# Mutating a minibinder against an AbiEii toxin

The target is the nucleotidyl transferase AbiEii toxin of a type IV toxin-antitoxin system from Actinomycetes.

Target sequence: MDPLHARLARLGLEAAAKYGFVLAGGYAVQAHGFLERLSDDVDLFTDVGDPTAFAEAVAAVTEAYRIAGLTVEVDRSGDVFARLSVVDEQGRDAKIEMGCDWRSRPPAFLEIGPVLHPDDAVANKVTTLFGRAAPRDYLDVHAALVSGRYSPDRLLELAAEHDDGFDQGYFAQALEAVDRWPDREYEVYGIGKEQIEAMRQGLRAWAAEILRGGGTR

Starting binder: MTERERLVEKIVDYLMQRGIDEPIAREAAEEVLDEVSEEEIREWLEQIVGHRNGEVLRKLHRIIRRR

The predicted pose of the binder on its target:
């Protein structure tokens, strides 16, 4: 984990502990050992749906960062989402995203602090591929698929549990679109060409299986 | 700020926490309000942490997928 990101995650999790925030997103996937990759930002999520508490948590995290000597700009702040830009003492920059989302299980408590349960972290990645289909989403979903920790059907079940709009047929189409991004879009995350080709083949095969199985209803 | 404008911002917030870039989220928020009543959107937003209302969610996914 990038040292600046680790510092921000620790300070943020400590400051927002009473608001139920946990490490989520790519660093939650990494913390559970699915994939080591470069990550662009730190994601902190709560399942407490109170907009007043959410705003208080954003303010507490912002204040904790400023007390630690960091320069903080609040780029966006709403009821269920906030984005912070942070610059450290050496001019290194990072982004923090704070969000509110449902989770099915209690968090895991790891050395860095509370982290989204692996089932929820993986489920969120599958639903994010379904809805966004960014290069890093393919990397994370493939890592879950080949981890041996989840069957393909279990991944679909978790996704459906996390998004009532999830559709396996459209998800299979999103998987097939793994080829729309050139290798360089995956390589920026520190992933080599051999891994990229294995990912493309594995995700295309999974898409084909979904479409064939979905034909039986 | 009008009530419609308030609802747009809340939909954008939801979509951005789901990982959708702001320009795409804003276009989807405007479009879904042309297809779904403000009352139904308010009901959905009251359940936003619960990720419920498959009809609103399916419409949002279809709108975003076209991009």
């Amino acid at each position: 984990m990038d040292p600046l990101h680790a510092r921000l995650a620790r300070l943020g999790l400590e400051a927002a502990a009473k608001y139920g925030f946990v490490l989520a997103g790519g660093y939650a996937v990494q913390a559970h050992g699915f994939l080591e990759r470069l990550s662009d930002d730190v994601d902190l999520f709560t399942d407490v749906g109170d907009p007043t508490a959410f705003a208080e948590a954003v303010a507490a995290v912002t204040e904790a960062y400023r007390i630690a000597g960091l320069t903080v700009e609040v780029d966006r702040s709403g009821d269920v989402f906030a984005r912070l830009s942070v610059v450290d003492e050496q001019g290194r920059d990072a982004k923090i995203e704070m969000g509110c989302d449902w989770r099915s299980r209690p968090p895991a408590f790891l050395e860095i602090g509370p982290v989204l349960h692996p089932d929820d972290a993986v489920a969120n990645k599958v639903t994010t591929l379904f809805g966004r289909a960014a290069p890093r989403d393919y990397l994370d979903v493939h890592a879950a698929l080949v981890s041996g920790r989840y069957s393909p059907d279990r991944l679909l079940e978790l996704a459906a549990e996390h998004d009532d709009g999830f559709d396996q047929g459209y998800f299979a189409q999103a998987l097939e679109a793994v080829d729309r991004w050139p290798d360089r879009e995956y390589e920026v995350y520190g992933i080599g060409k051999e891994q990229i080709e294995a990912m493309r083949q594995g995700l295309r095969a999974w898409a084909a299986e979904i479409l064939r199985g979905g034909g039986t209803r | 700020m009008t009530e419609r404008e308030r609802l747009v911002e809340k939909i954008v917030d939801y979509l951005m926490q789901r990982g959708i870039d702001e320009p795409i989220a804003r276009e989807a928020a405007e479009e879904v309000l042309d297809e779904v009543s403000e009352e139904e959107i308010r009901e959905w937003l009251e359940q936003i942490v619960g990720h419920r209302n498959g009809e609103v969610l399916r419409k949002l996914h279809r709108i975003i997928r076209r991009r």

All structures here are computer models, and every effect on binding is predicted from them rather than measured.

## Round 1

The starting binder is the first reference, the design to beat. It receives lysine in place of loop residue Arg52 and tyrosine in place of Leu57 in helix 4. Both original residues meet the target's Asp164, the arginine through a salt bridge and the leucine through packing.

Modeling suggests that the binder loses much of its affinity. Lys52 only grazes Asp164, Tyr57 only grazes neighboring Asp163, and the binder's His51 loses its backbone hydrogen bond to Asp164. The grip on this target loop seems to loosen, though neither mutation can be singled out.

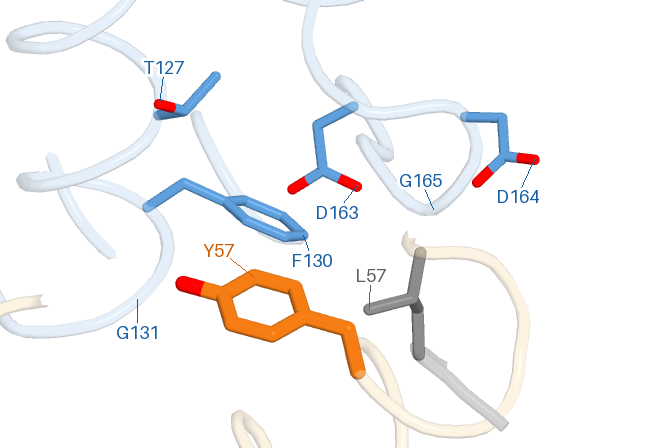
Tyrosine (orange) in place of Leu57 (gray), with target residues in blue, including Asp163, Asp164 and Gly165. These views use one predicted model apiece and draw its polar contacts as dashes; the description keeps to bonds found in a majority of the models.

## Round 2

Histidine goes in place of Arg18, a helix 1 residue that forms a salt bridge with the target's Asp101 and a hydrogen bond with its Thr127.

The short version: likely much worse binding. No reliable bound arrangement emerges. Histidine is shorter and mostly uncharged, so it is probably a poor partner for the aspartate.

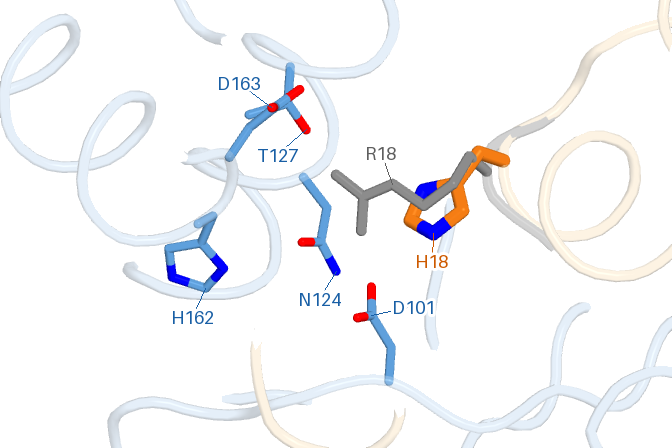
Histidine in place of Arg18, with target Asp101 and Thr127.

## Round 3

This round puts arginine in place of Glu22, which reaches from helix 2 to form a salt bridge with the target's Arg76.

The bottom line is far poorer predicted binding. The model cannot place the binder with confidence. Repulsion is a plausible cause, since the binder's Arg26 already holds a positive charge near Arg76.

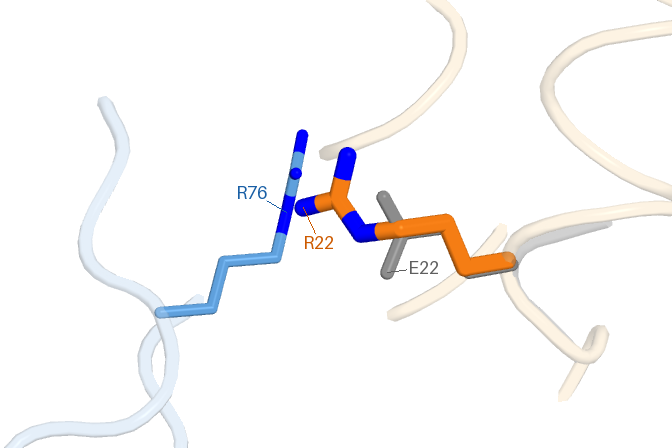
Arginine in place of Glu22, laid onto the earlier design's pose, with target Arg76.

## Round 4

Helix 4 takes tyrosine in place of Leu57 and threonine in place of Arg65. The leucine rests against the target's Asp164, the arginine against its Tyr170.

The computed verdict is that the pair strongly destabilizes binding. Tyr57 now leans on and hydrogen-bonds to Asp163, while Thr65 leaves Tyr170 and merely brushes the target's Phe130 and Gly131. The new hydrogen bond apparently cannot offset the lost packing.

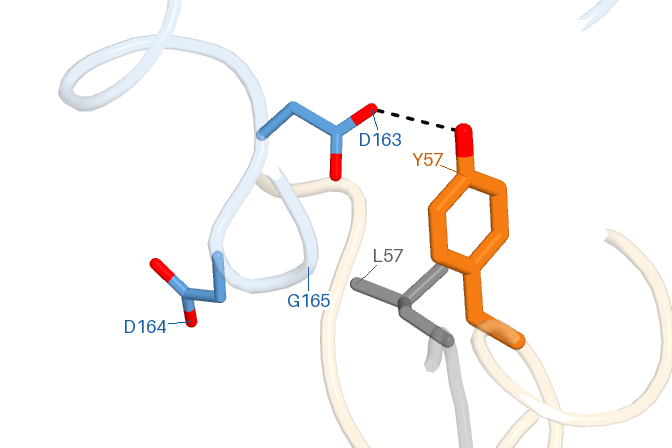
Tyrosine in place of Leu57, with target Asp163, Asp164 and Gly165.

## Round 5

Glutamate goes in place of Arg18, the binder's link to the target's Asp101 and Thr127.

This variant shows much poorer predicted binding, and no trustworthy complex is found. The mutation presumably turns attraction to Asp101 into repulsion.

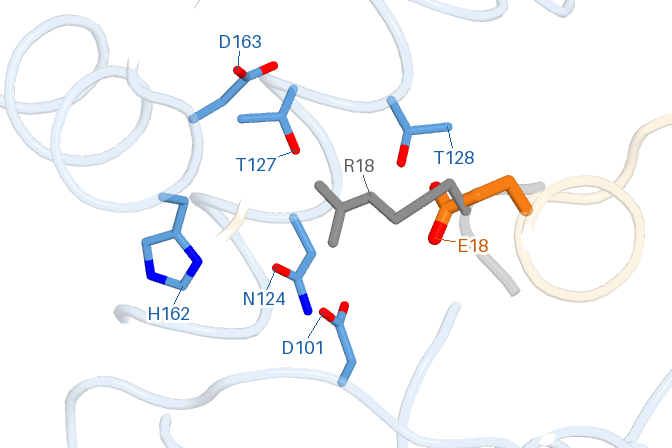
Glutamate in place of Arg18, with target Asp101, Thr127 and Asp163.

## Round 6

Helix 1 receives alanine in place of Gln17. The glutamine lies against the target's Phe45, Phe81 and Asp101 and hydrogen-bonds to the backbone of its Cys100.

Modeling suggests that the binder gains affinity, and this variant becomes the reference. Ala17 keeps only the contacts with the phenylalanines, and the binder's Arg18 lets go of Thr127. A methyl group may suit this aromatic patch better than a polar amide, which is costly to strip of water.

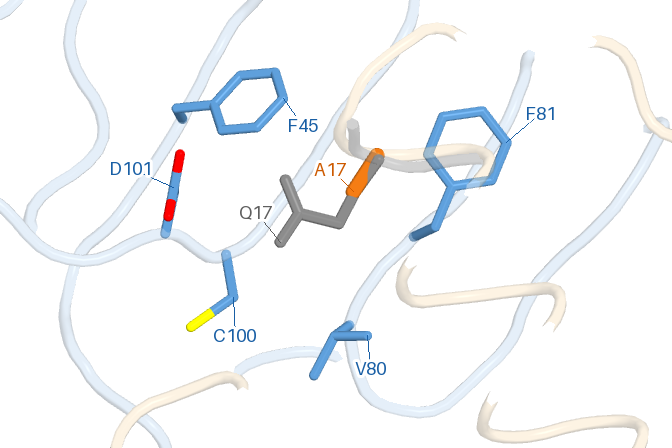
Alanine in place of Gln17, with target Phe45, Phe81, Cys100 and Asp101.

## Round 7

The reference, now carrying Ala17, takes phenylalanine in place of Leu57, which sits against the target's Asp164.

In short, binding is likely worse. The ring settles against Asp163 instead. The binder's Arg52 loses its salt bridge to Asp164, and its His61 loses contact with the target's Gly165. An aromatic ring seems too bulky here, which also fits both tyrosine variants.

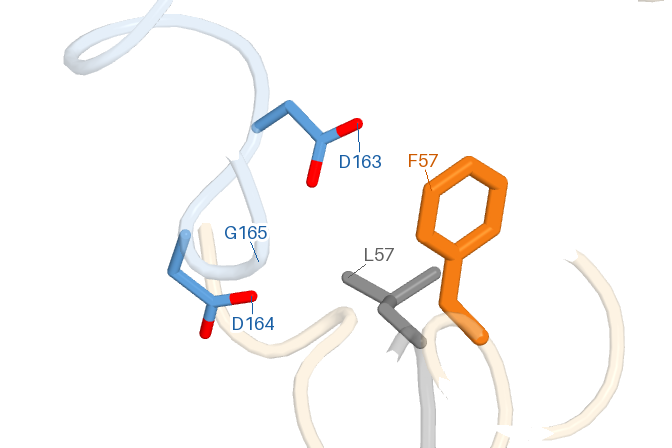
Phenylalanine in place of Leu57, with target Asp163, Asp164 and Gly165.

## Round 8

The mutations are glutamate in place of Asp13 and isoleucine in place of Arg52. From helix 1, Asp13 forms a salt bridge with the target's Arg76 and a hydrogen bond with the backbone of its Asp79. Arg52 pairs with the target's Asp164.

The upshot is far poorer predicted binding. Glu13 hydrogen-bonds to the backbone of Asp79 and Val80, but abandons Arg76 and brings its charge close to that of Asp79. Ile52 scarcely reaches Asp164. Either lost salt bridge could be responsible.

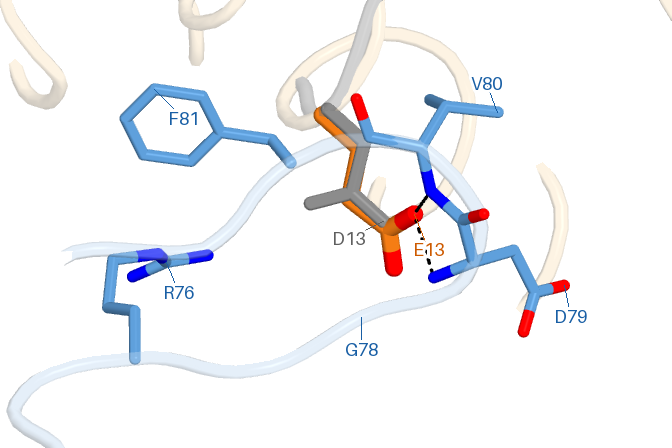
Glutamate in place of Asp13, with target Arg76, Gly78, Asp79 and Val80.

## Round 9

Aspartate goes in place of Met16, a helix 1 residue nestled against the target's Arg76 and Phe81.

The computed verdict: strongly destabilizing for binding. The binder's position is left uncertain. A short, charged side chain probably cannot replace methionine's nonpolar contact with the ring.

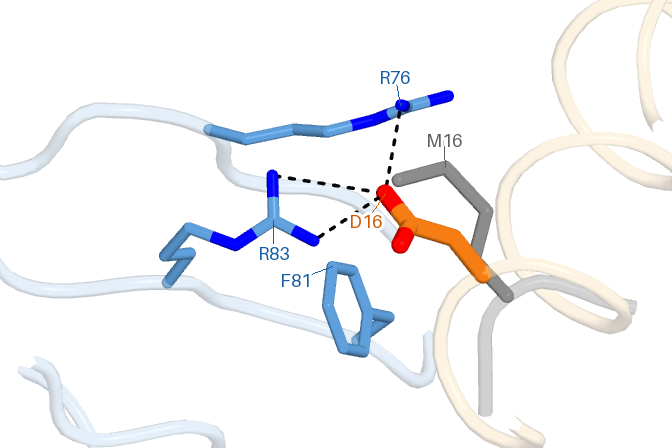
Aspartate in place of Met16, with target Arg76, Phe81 and Arg83.

## Round 10

This round combines leucine in place of Val32, in helix 2, with methionine in place of Ile48, in a loop. Neither original residue touches the target consistently in the reference.

The variant shows better predicted binding and becomes the reference, keeping Ala17. Leu32 makes no lasting target contact, and Met48 only skims the target's Val80. The contacts do not explain the gain, and neither mutation is tested alone.

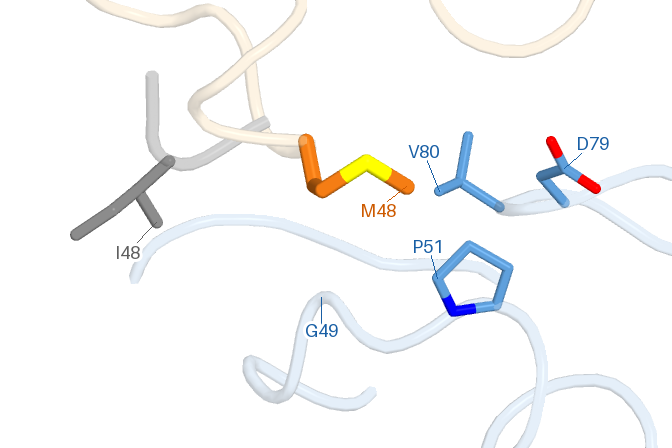
Methionine in place of Ile48, with the old binder laid onto the new pose, near target Asp79 and Val80.

## Round 11

The reference, now with Ala17, Leu32 and Met48, receives lysine in place of Arg18, the salt-bridge partner of the target's Asp101.

Modeling suggests that the binder retains about the same affinity, so arginine stays. Lys18 preserves the salt bridge, which implies that a long, positive side chain is what matters.

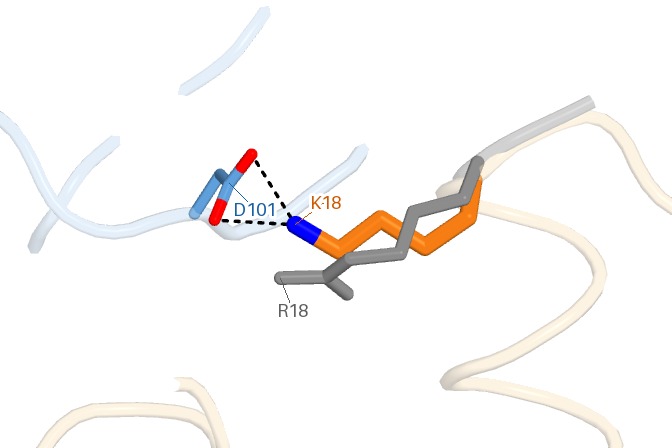
Lysine in place of Arg18, with target Asp101.

## Round 12

Histidine in place of Arg18 comes together with valine in place of Ile64. Arg18 pairs with the target's Asp101, while Ile64 in helix 4 grazes its Gly131.

The short version: likely worse binding. His18 offers Asp101 a hydrogen bond instead of a salt bridge, and Val64 still grazes Gly131. The missing charge is the likelier cause given round 2, though valine may contribute.

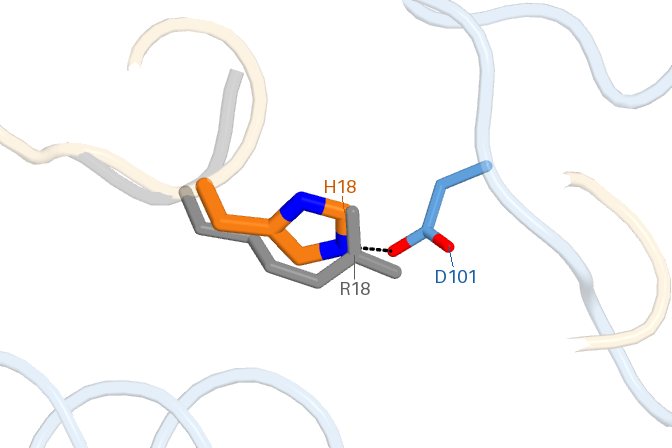
Histidine in place of Arg18, with target Asp101.

## Round 13

The binder takes phenylalanine in place of His51 and leucine in place of Arg65. Loop residue His51 contacts the target's Trp102 and His162, and its backbone hydrogen-bonds to that of Asp164. Arg65 lies against the target's Tyr170.

The bottom line is much poorer predicted binding. Phe51 trades all those contacts for one with Asp101, and the binder's Asp13 loses its hydrogen bond to Asp79. Leu65 keeps Tyr170 and adds Phe130, so suspicion falls mainly on position 51.

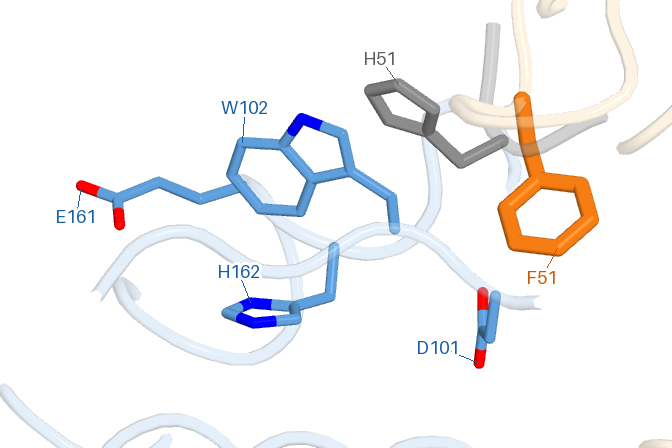
Phenylalanine in place of His51, with target Asp101, Trp102 and His162.

## Round 14

Aspartate in place of Met16 is now tried on the current reference, where the methionine still rests against the target's Arg76 and Phe81.

The mutation is computed to destabilize binding severely. This time Asp16 forms salt bridges with the target's Arg76 and Arg83 and touches Phe81. These attractive-looking pairs apparently do not repay the cost of burying a charge beside the ring.

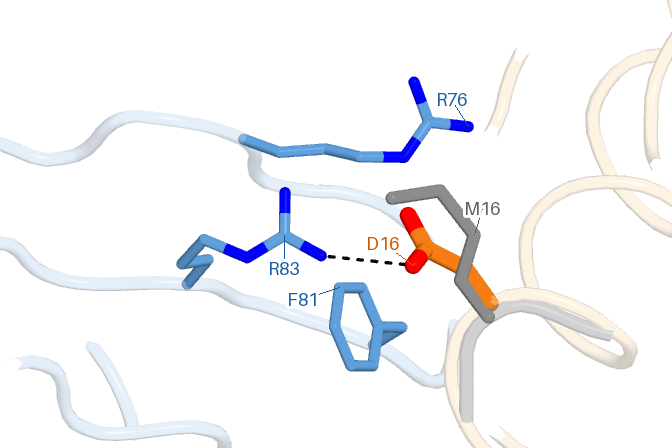
Aspartate in place of Met16, with target Arg76, Phe81 and Arg83.

## Round 15

The mutations are glutamine in place of Met16 and alanine in place of His51. The methionine contacts the target's Arg76 and Phe81, the histidine its Trp102, His162 and Asp164 backbone.

This variant shows far poorer predicted binding. Gln16 stays on Phe81 and hydrogen-bonds to Arg83, but leaves Arg76. Ala51 keeps only the backbone hydrogen bond. Both sites lose packing, so each may share the blame.

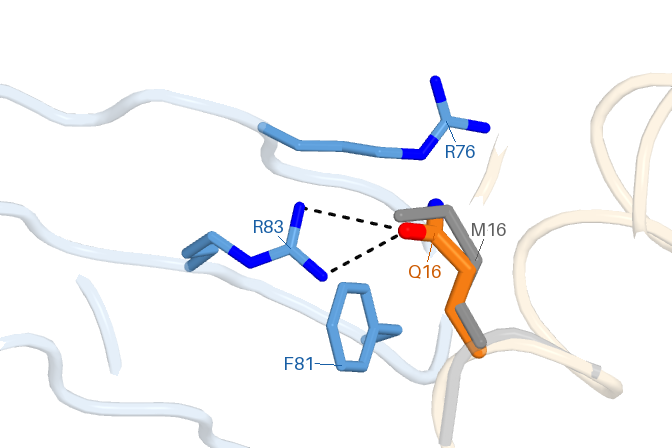
Glutamine in place of Met16, with target Arg76, Phe81 and Arg83.

## Round 16

Tyrosine goes in place of Glu22, removing a salt-bridge partner of the target's Arg76.

Modeling suggests that affinity is essentially retained, and glutamate stays. Tyr22 lies against Arg76, and the binder's Arg26 is no longer close to that like charge. These changes may offset the lost bridge, suggesting that round 3 suffers mainly from the added positive charge.

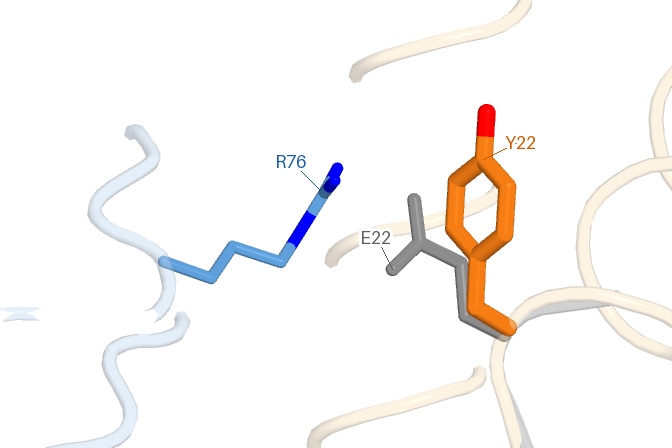
Tyrosine in place of Glu22, with target Arg76.

## What the predictions favor

The best design comes from round 10 and carries Ala17, Leu32 and Met48. It is predicted to bind far better than the starting binder, with a confidently modeled interface.

Final binder: MTERERLVEKIVDYLMARGIDEPIAREAAEELLDEVSEEEIREWLEQMVGHRNGEVLRKLHRIIRRR

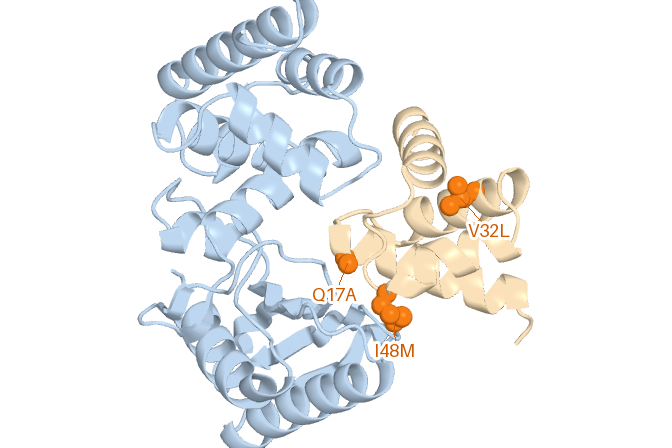
The final complex, with the target pale blue, the binder pale orange and the side chains that differ from the start as orange spheres.

Against the target's Phe45 and Phe81 patch, the predictions favor nonpolar binder residues: methionine at 16 and a small alanine at 17. The target's Asp101 calls for arginine or lysine at 18. Its Arg76 pairs with the binder's Glu9, Asp13 and Glu22, though tyrosine serves about as well at 22.

Around the target's Trp102 and its His162 to Gly165 stretch, the models favor keeping the binder's His51, Arg52 and Leu57. The evidence for Asp13, His51 and Arg52 comes only from paired mutations, as does that for Leu32 and Met48.

The predictions argue against polar or charged residues at 16, histidine or glutamate at 18, arginine at 22 and aromatic rings at 57, even when the newcomer makes hydrogen bonds or salt bridges of its own.